# Fitting an antibody to the helices of a MarR regulator

The surface covered by this antibody Fv is a patch of helices where charged side chains lie among nonpolar ones. It belongs to a MarR-family DNA-binding transcriptional regulator from Cytophagales, whose sequence here may represent a single domain.

Target: MNALDKQLIETEHVKTGNWVKLISILKHQFNEWATAALAKEGFDDFKMVYMPVLMNISPEGSNNTELASHARVTKQAMSKVAQELQKLGYIKAKADPRDKRSTTITLTDRGKRLVIKVRLSICSLTEEYRGMFKAADFDKATEILKKIIEYNDQELLHRK

Starting antibody: VH: EVQLLESGGGLVQPGGSLRLSCAASGFTFSKYFMAWVRQAPGKGLEWVSLLTANGRNSYYADSVKGRFTISRDNSKNTLFLQMNRLRVEDTAVYFCVRVERYQGLAMDLWGRGTLVTVSS VL: DIQMTQSPSTLSASVGDRVTMTCRASQTVYAKLAWYQQKPGKAPKLLIYQILFLQSGIPSRFSGSGSGTEFTLTISSLQPDDVATYYCQQARLRSTFGLGTKVEIK

Predicted starting complex, target first:
């Protein structure tokens, strides 16, 4: 048994309470749940990679640069996802009359139905968890997650 | 074919006990929440109890709490309702229902019901 | 528990009429609002879930709307097959049904 084998054994205690693993598992479980819920509504062609873009479109429309920022995706990823969403009939893209290099992105009726389904389903799922676990404990956990996100955003800004 | 079949209803005296069963077929029973809903003759629908897919969390209407116990056997695709200390006001048709989490806990599949009559 | 108040208790209309019935919750139901149709001697059938989504196999003349504590079931053109009692439900873990709206043809 070499020195790396010994260190591998000695560091196994890090697995206990590993928040990165817990968050990854919850993300996968939510993605599986959301995929199934959307499929029941005829949204079988929707991929979870589209979700951040679609859910951040303003009711009056969003320009492509703002949408990429709000969805926390690169401009290249934004362009690819927008093309796919338009092909699938979830969005419309129009050139901005004042700047032909800018596009305004709006939801179609199909896109609106998907966004509404997702929002109502998240609301329903959240209430389900609050009913199964103590509501105050669930709300405190939510608050802590938000605080961790805020802290990490501040750290990224200071490093960049 | 997807269906729910209730059994175990009948005539019982006040204070008696009765056990309802519901056989599920045509779907993956262990993935669904299940419930009992009852309807007294000529009356509306009344929710009785809900049980989670794994059977670990149960919920009861105040009118039956402490007297009724909901349970399931996922290996036999069967839902149960143990009814103790029955009262005349428990007289109803009892429906087994499937509860769909992806539809906001809507009851998307109903059995035909089984009649429970509590009278002296 | 959440009280669900349906109105009217009985509704009489002609074939082809637009029919509207309402359901009021005593508090917010978090989009867990469903509508059921029940014909005499039969089990209820799910029509609408999550306020506005139509269950598979239900005719498109049925629609749901509402928000907060006020909800509406609409039949755009009443058919003879729609004679039934209609129930709203708040579908939280501790569920509650309304008393029903009986729909009749004149």
């Amino acid at each position: 048994m070499n020195a790396l084998d010994k260190q591998l054994i000695e560091t196994e205690h890090v697995k206990t309470g590993n928040w990165v693993k817990l968050i990854s598992i919850l993300k996968h479980q939510f993605n599986e749940w959301a995929t199934a819920a959307l499929a029941k509504e005829g949204f079988d062609d929707f991929k979870m990679v589209y979700m951040p873009v679609l859910m951040n479109i303003s009711p009056e429309g969003s320009n492509n640069t703002e949408l990429a920022s709000h969805a926390r995706v690169t401009k290249q990823a934004m362009s690819k996802v927008a093309q796919e969403l338009q092909k699938l009939g979830y969005i419309k893209a129009k050139a901005d009359p004042r700047d032909k290099r800018s596009t305004t992105i709006t939801l179609t009726d199909r896109g609106k139905r998907l966004v509404i389904k997702v929002r109502l389903s998240i609301c329903s799922l959240t209430e389900e968890y609050r009913g199964m676990f103590k509501a105050a404990d669930f709300d405190k956990a939510t608050e802590i997650l938000k605080k961790i996100i805020e802290y990490n955003d501040q750290e990224l800004l200071h490093r960049k | 074919e997807v269906q729910l079949l209730e059994s175990g209803g009948g005539l019982v005296q006040p204070g008696g006990s009765l056990r309802l069963s519901c056989a599920a077929s045509g779907f993956t029973f262990s993935k669904y929440f299940m419930a009992w809903v009852r309807q007294a003759p000529g009356k509306g629908l009344e929710w009785v109890s809900l049980l989670t897919a794994n059977g670990r969390n149960s919920y009861y209407a105040d009118s039956v709490k402490g007297r009724f116990t909901i349970s399931r056997d996922n290996s036999k695709n069967t839902l149960f309702l143990q009814m103790n200390r029955l009262r005349v006001e428990d007289t109803a048709v009892y429906f087994c229902v499937r509860v769909e989490r992806y539809q906001g806990l809507a009851m998307d599949l109903w059995g035909r019901g089984t009649l429970v009559t509590v009278s002296s | 528990d959440i009280q669900m108040t349906q109105s009217p208790s009985t509704l009489s209309a002609s074939v082809g009429d637009r029919v509207t019935m309402t359901c009021r919750a005593s508090q917010t139901v978090y989009a867990k609002l469903a509508w059921y149709q029940q014909k005499p001697g039969k089990a209820p059938k799910l029509l609408i879930y999550q306020i506005l989504f139509l269950q598979s196999g239900i005719p498109s003349r049925f629609s749901g709307s509402g928000s907060g504590t006020e909800f509406t079931l609409t039949i755009s053109s009443l058919q003879p097959d729609d004679v039934a009692t209609y129930y709203c439900q708040q579908a939280r873990l501790r569920s509650t049904f309304g008393l029903g709206t009986k729909v009749e043809i004149k």

Every structure and binding outcome below is computed, not measured. Residues are numbered sequentially along each chain, and each candidate is compared with the template, the best design up to that point.

## Candidate 1

What follows from light Y49W/R92E?

Prediction: This is a far poorer predicted binder, with no reliable pose. In the template, light framework residue Y49 hydrogen-bonds to target E41, and R92 in CDR-L3 forms a salt bridge with target E127. Tryptophan lacks the hydroxyl, and glutamate would set like charges together. Either could be responsible.

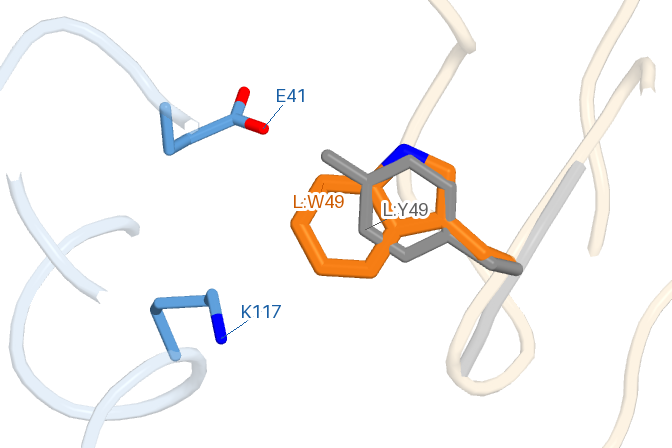
Light Y49W is shown with target E41 and K117, with the old side chain gray, the new one orange and target residues blue. In every panel, a dashed line is a polar contact in that particular model; only those that persist from model to model count as bonds in the text.

## Candidate 2

How does heavy E100D fare?

Prediction: Predicted binding is about unchanged. In CDR-H3, heavy E100 rests against target K40, and the shorter aspartate forms a salt bridge with it. Light L52 also picks up target L120. Either acid seems acceptable beside the lysine, and the template stays.

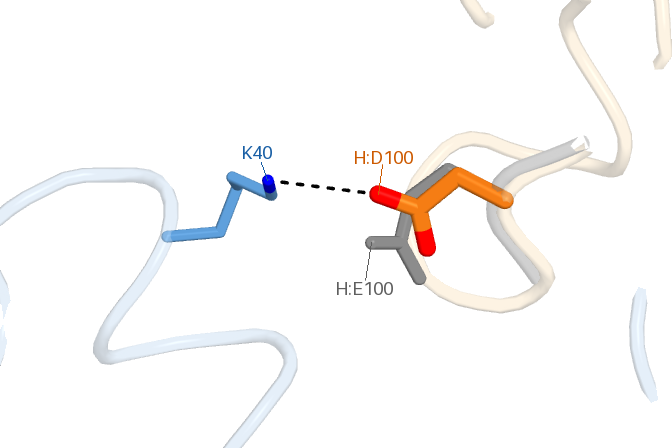
Heavy E100D is shown with target K40.

## Candidate 3

What happens with heavy F33A/Y59W and light R92A/L93E?

Prediction: The set is predicted to impair binding severely, leaving no dependable complex. In the template, heavy F33 lies against target E128 and M132, light L93 covers target G131 and M132, and heavy Y59 grazes that same pair. Stripping nonpolar cover and adding an acid may spoil this patch, although the light R92 salt bridge is removed too.

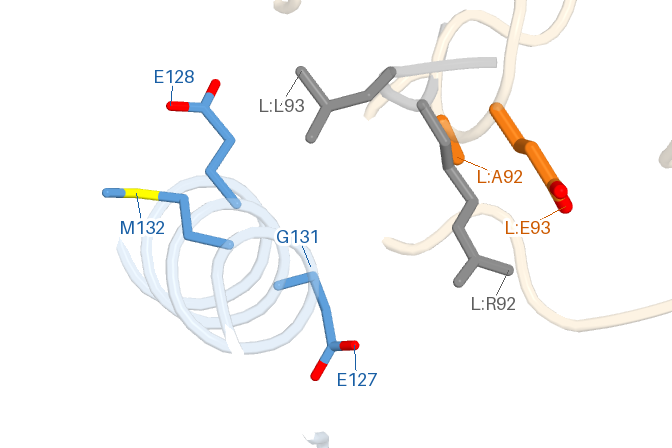
Light R92A/L93E is shown with target E127, E128, G131 and M132.

## Candidate 4

What does heavy Y102L do in CDR-H3?

Prediction: It gives a better predicted binder and becomes the template. Like the tyrosine, leucine nestles against target W33, A36, A37 and K40 and keeps a backbone hydrogen bond to target K117. The unchanged contacts do not explain the gain, but a smaller, wholly nonpolar side chain may fit this largely hydrophobic spot more easily.

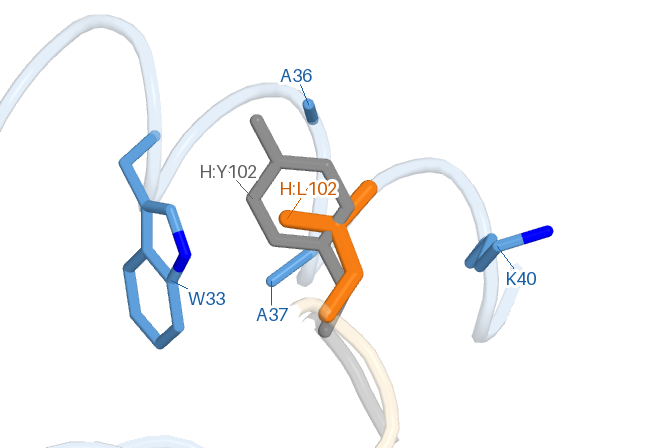
Heavy Y102L is shown with target W33, A36, A37 and K40.

## Candidate 5

Does light R92N change the picture?

Prediction: Predicted binding stays about level, and the template stands. Asparagine gives up the salt bridge and only brushes target E127 and E128, while light A31 gains target C123 and light L52 gains target I116. The bridge appears dispensable, or the new packing compensates.

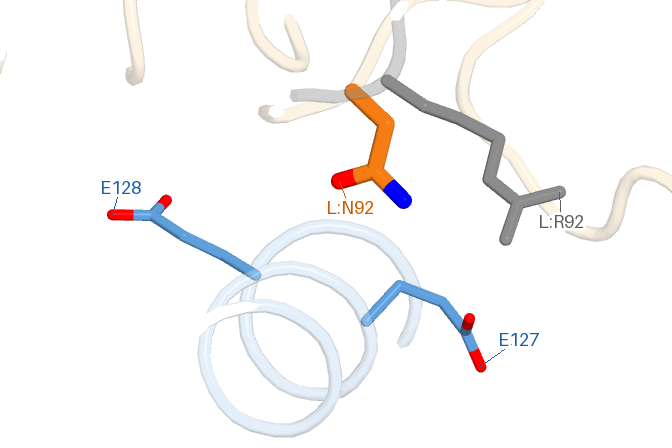
Light R92N is shown with target E127 and E128.

## Candidate 6

What comes of heavy R101P/L105A with light L52Y/F53Y?

Prediction: The result is a much poorer predicted binder that cannot be placed with confidence. Proline removes the salt bridge from heavy R101 to target E128 and may distort CDR-H3, where L105 skims the same glutamate. In CDR-L2, the tyrosines add bulk and polarity near target R113 and I116. No single cause can be separated.

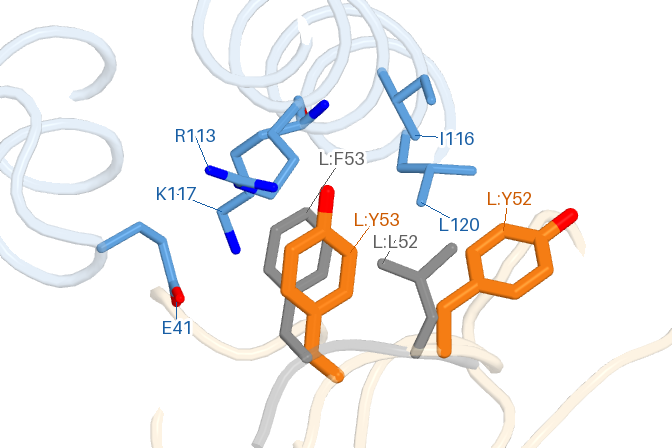
Light L52Y/F53Y is shown with target E41, R113, I116, K117 and L120.

## Candidate 7

How do heavy E100D and light F53L behave together?

Prediction: They leave predicted binding much as it is, and neither is adopted here. The aspartate again bridges to target K40. Light F53 spans target E41, R113, I116 and K117, whereas leucine settles on target L120, joined by light Q50 and L52. Heavy L102 loses target W33, so gains and losses may cancel.

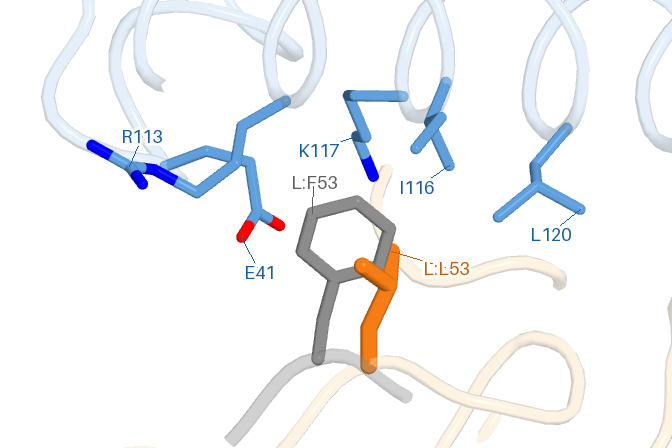
Light F53L is shown with target E41, R113, I116, K117 and L120.

## Candidate 8

What is the effect of heavy Q103L?

Prediction: There is no clear shift in predicted binding, so the template remains. The CDR-H3 glutamine leans on target K40, while leucine finds no lasting partner. Heavy E100 also slips off K40, suggesting that these contacts contribute little.

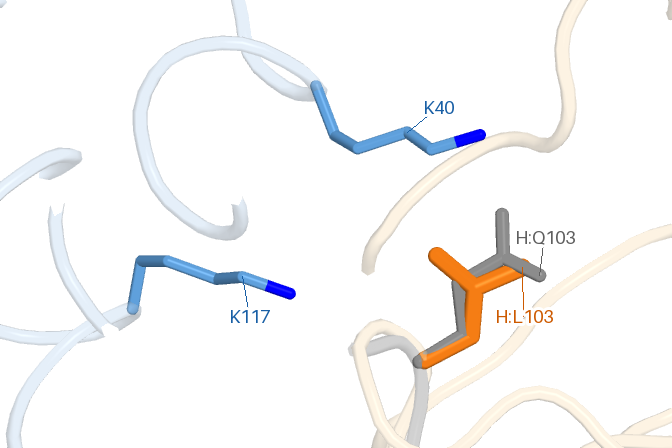
Heavy Q103L is shown with target K40 and K117.

## Candidate 9

Where does light K32V/F53L lead?

Prediction: The pair is predicted to improve binding and is carried forward. In CDR-L1, valine keeps the lysine's packing against target S124 and E127 but surrenders its hydrogen bond and salt bridge. Light Q50, L52 and L53 again gather on target L120, with Q50 now hydrogen-bonding to its backbone, while heavy F33 loses target M132.

Valine may spare the cost of partly burying a charge. Candidate 7, which also has light F53L, points toward K32V as the difference, but neither substitution is tested alone.

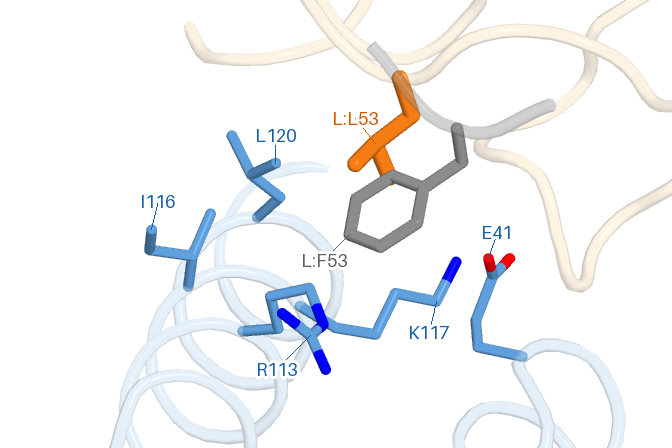
Light F53L is shown with target E41, R113, I116, K117 and L120.

## Candidate 10

How does heavy R56G/L102Y with light V32L/R94P compare?

Prediction: It is a poorer predicted binder and is set aside. The restored heavy Y102 misses target K40, while light L32 keeps the valine's partners. Heavy 56 and light 94 have no stable target contact before or after, though glycine and proline could alter their loops. Added packing on target M132 and C123 does not rescue the set. The result agrees with candidate 4 without isolating heavy 102.

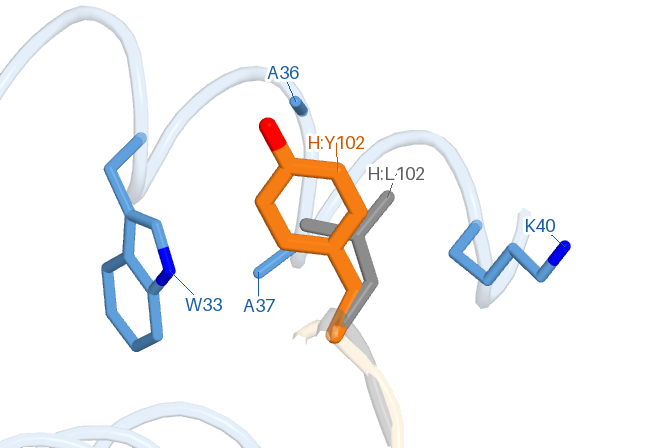
Heavy L102Y is shown with target W33, A36, A37 and K40.

## Candidate 11

What about heavy E100M/R101I with light Y30M/L53T?

Prediction: These are predicted to impair binding greatly, and no trustworthy pose emerges. The heavy substitutions remove the charges facing target K40 and E128. The light ones replace a ring against target E127 and put a small polar residue beside target L120. Lost charge pairing is one plausible cause among several.

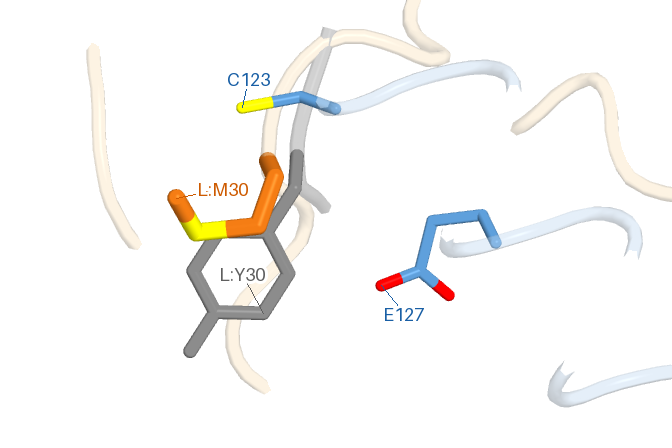
Light Y30M is shown with target C123 and E127.

## Candidate 12

What results from heavy E100Q/L105F and light R92P/L93K?

Prediction: This candidate is a poorer predicted binder, and the template holds. Heavy Q100 hardly reaches target K40, which heavy L102 also loses, while heavy F105 keeps the leucine's contact with target E128. Light P92 trades the salt bridge for packing. Light K93 hydrogen-bonds to the target G131 backbone but leaves E128. A charge may suit the neighborhood of target M132 poorly, though the blame cannot be assigned.

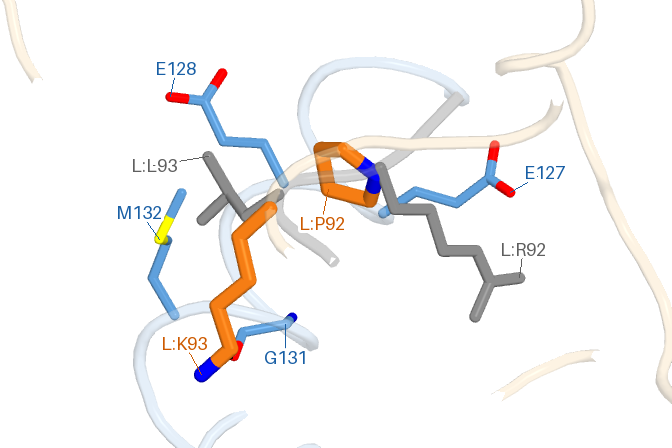
Light R92P/L93K is shown with target E127, E128, G131 and M132.

## Candidate 13

How does heavy Y59I with light Y30H/A91S/R92N turn out?

Prediction: The combination is a better predicted binder and becomes the template. Light H30 keeps the tyrosine's contact with target E127, and light N92 replaces the salt bridge with packing and a hydrogen bond to that residue's backbone. Heavy I59 and light S91 make no persistent target contact, but heavy N57 now reaches target M132 and light A31 reaches target S124.

Compact polar residues may fit better around target E127. Light R92N alone is neutral in candidate 5, so the credit belongs to the group.

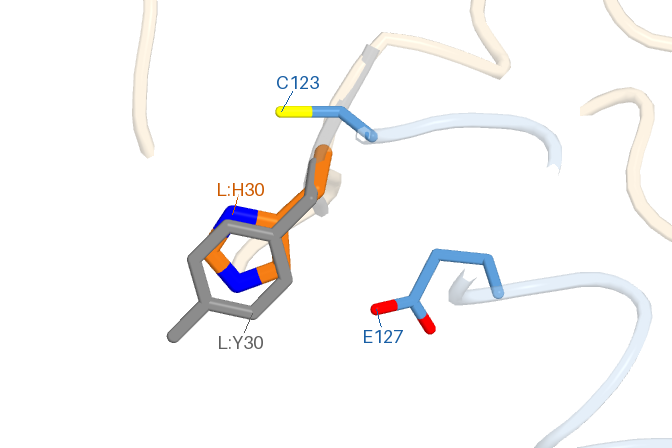
Light Y30H is shown with target C123 and E127.

## Candidate 14

What does heavy L102I/G104D bring?

Prediction: The pair is predicted to impair binding sharply, yields no credible pose and is dropped. Isoleucine branches nearer the backbone than leucine and may sit badly against target A36 and A37. Heavy G104 passes close to target S124, where aspartate adds bulk and charge and may restrict the loop. Either could account for the loss.

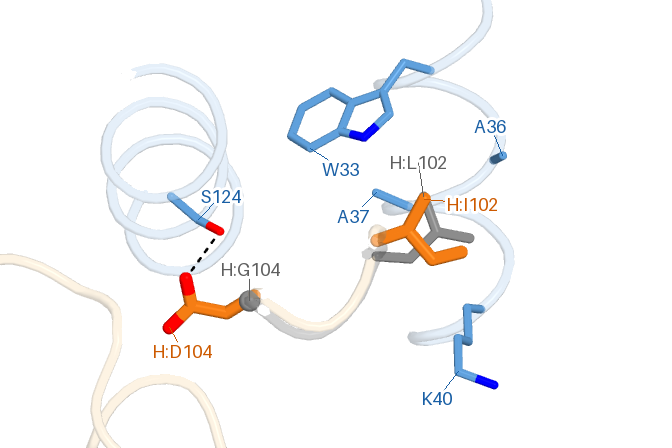
Heavy L102I/G104D is shown with target W33, A36, A37, K40 and S124.

## What this target wants

The best design is candidate 13, a far better predicted binder than the starting antibody, with a confidently modelled interface. It carries heavy Y59I/Y102L and light Y30H/K32V/F53L/A91S/R92N.

Final antibody: VH: EVQLLESGGGLVQPGGSLRLSCAASGFTFSKYFMAWVRQAPGKGLEWVSLLTANGRNSIYADSVKGRFTISRDNSKNTLFLQMNRLRVEDTAVYFCVRVERLQGLAMDLWGRGTLVTVSS VL: DIQMTQSPSTLSASVGDRVTMTCRASQTVHAVLAWYQQKPGKAPKLLIYQILLLQSGIPSRFSGSGSGTEFTLTISSLQPDDVATYYCQQSNLRSTFGLGTKVEIK

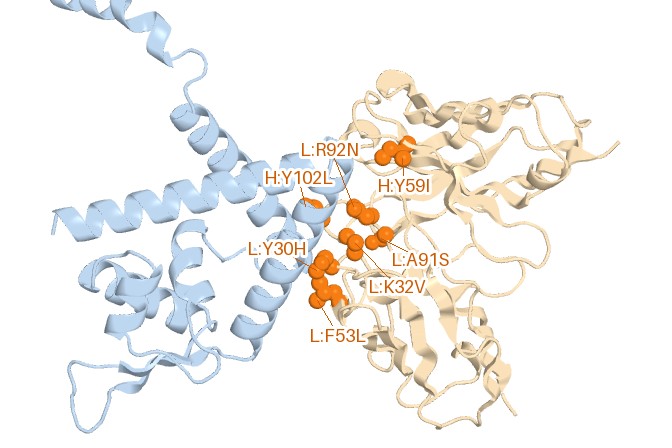
The whole final complex is shown with the target pale blue, the binder pale orange and side chains that differ from the start as orange spheres.

The predictions favor leucine at heavy 102 against target W33, A36 and A37, the only gain traced to a single substitution. On evidence from combined changes, they also favor valine at light 32 beside target S124, leucines at light 52 and 53 on target L120, and compact polar residues at light 30 and 92 around target E127.

The favored designs all retain an acid at heavy 100 near target K40 and heavy R101 paired with target E128. They also keep light Y49 on target E41, light Q50 as a hydrogen-bonding partner, and light L93 over target G131 and M132.

The predictions disfavor combinations that remove heavy R101, put a charge at light 93, place an acid at light 92, or pair isoleucine at heavy 102 with aspartate at heavy 104. An extra salt bridge alone brings no clear predicted gain, and fit appears to matter more.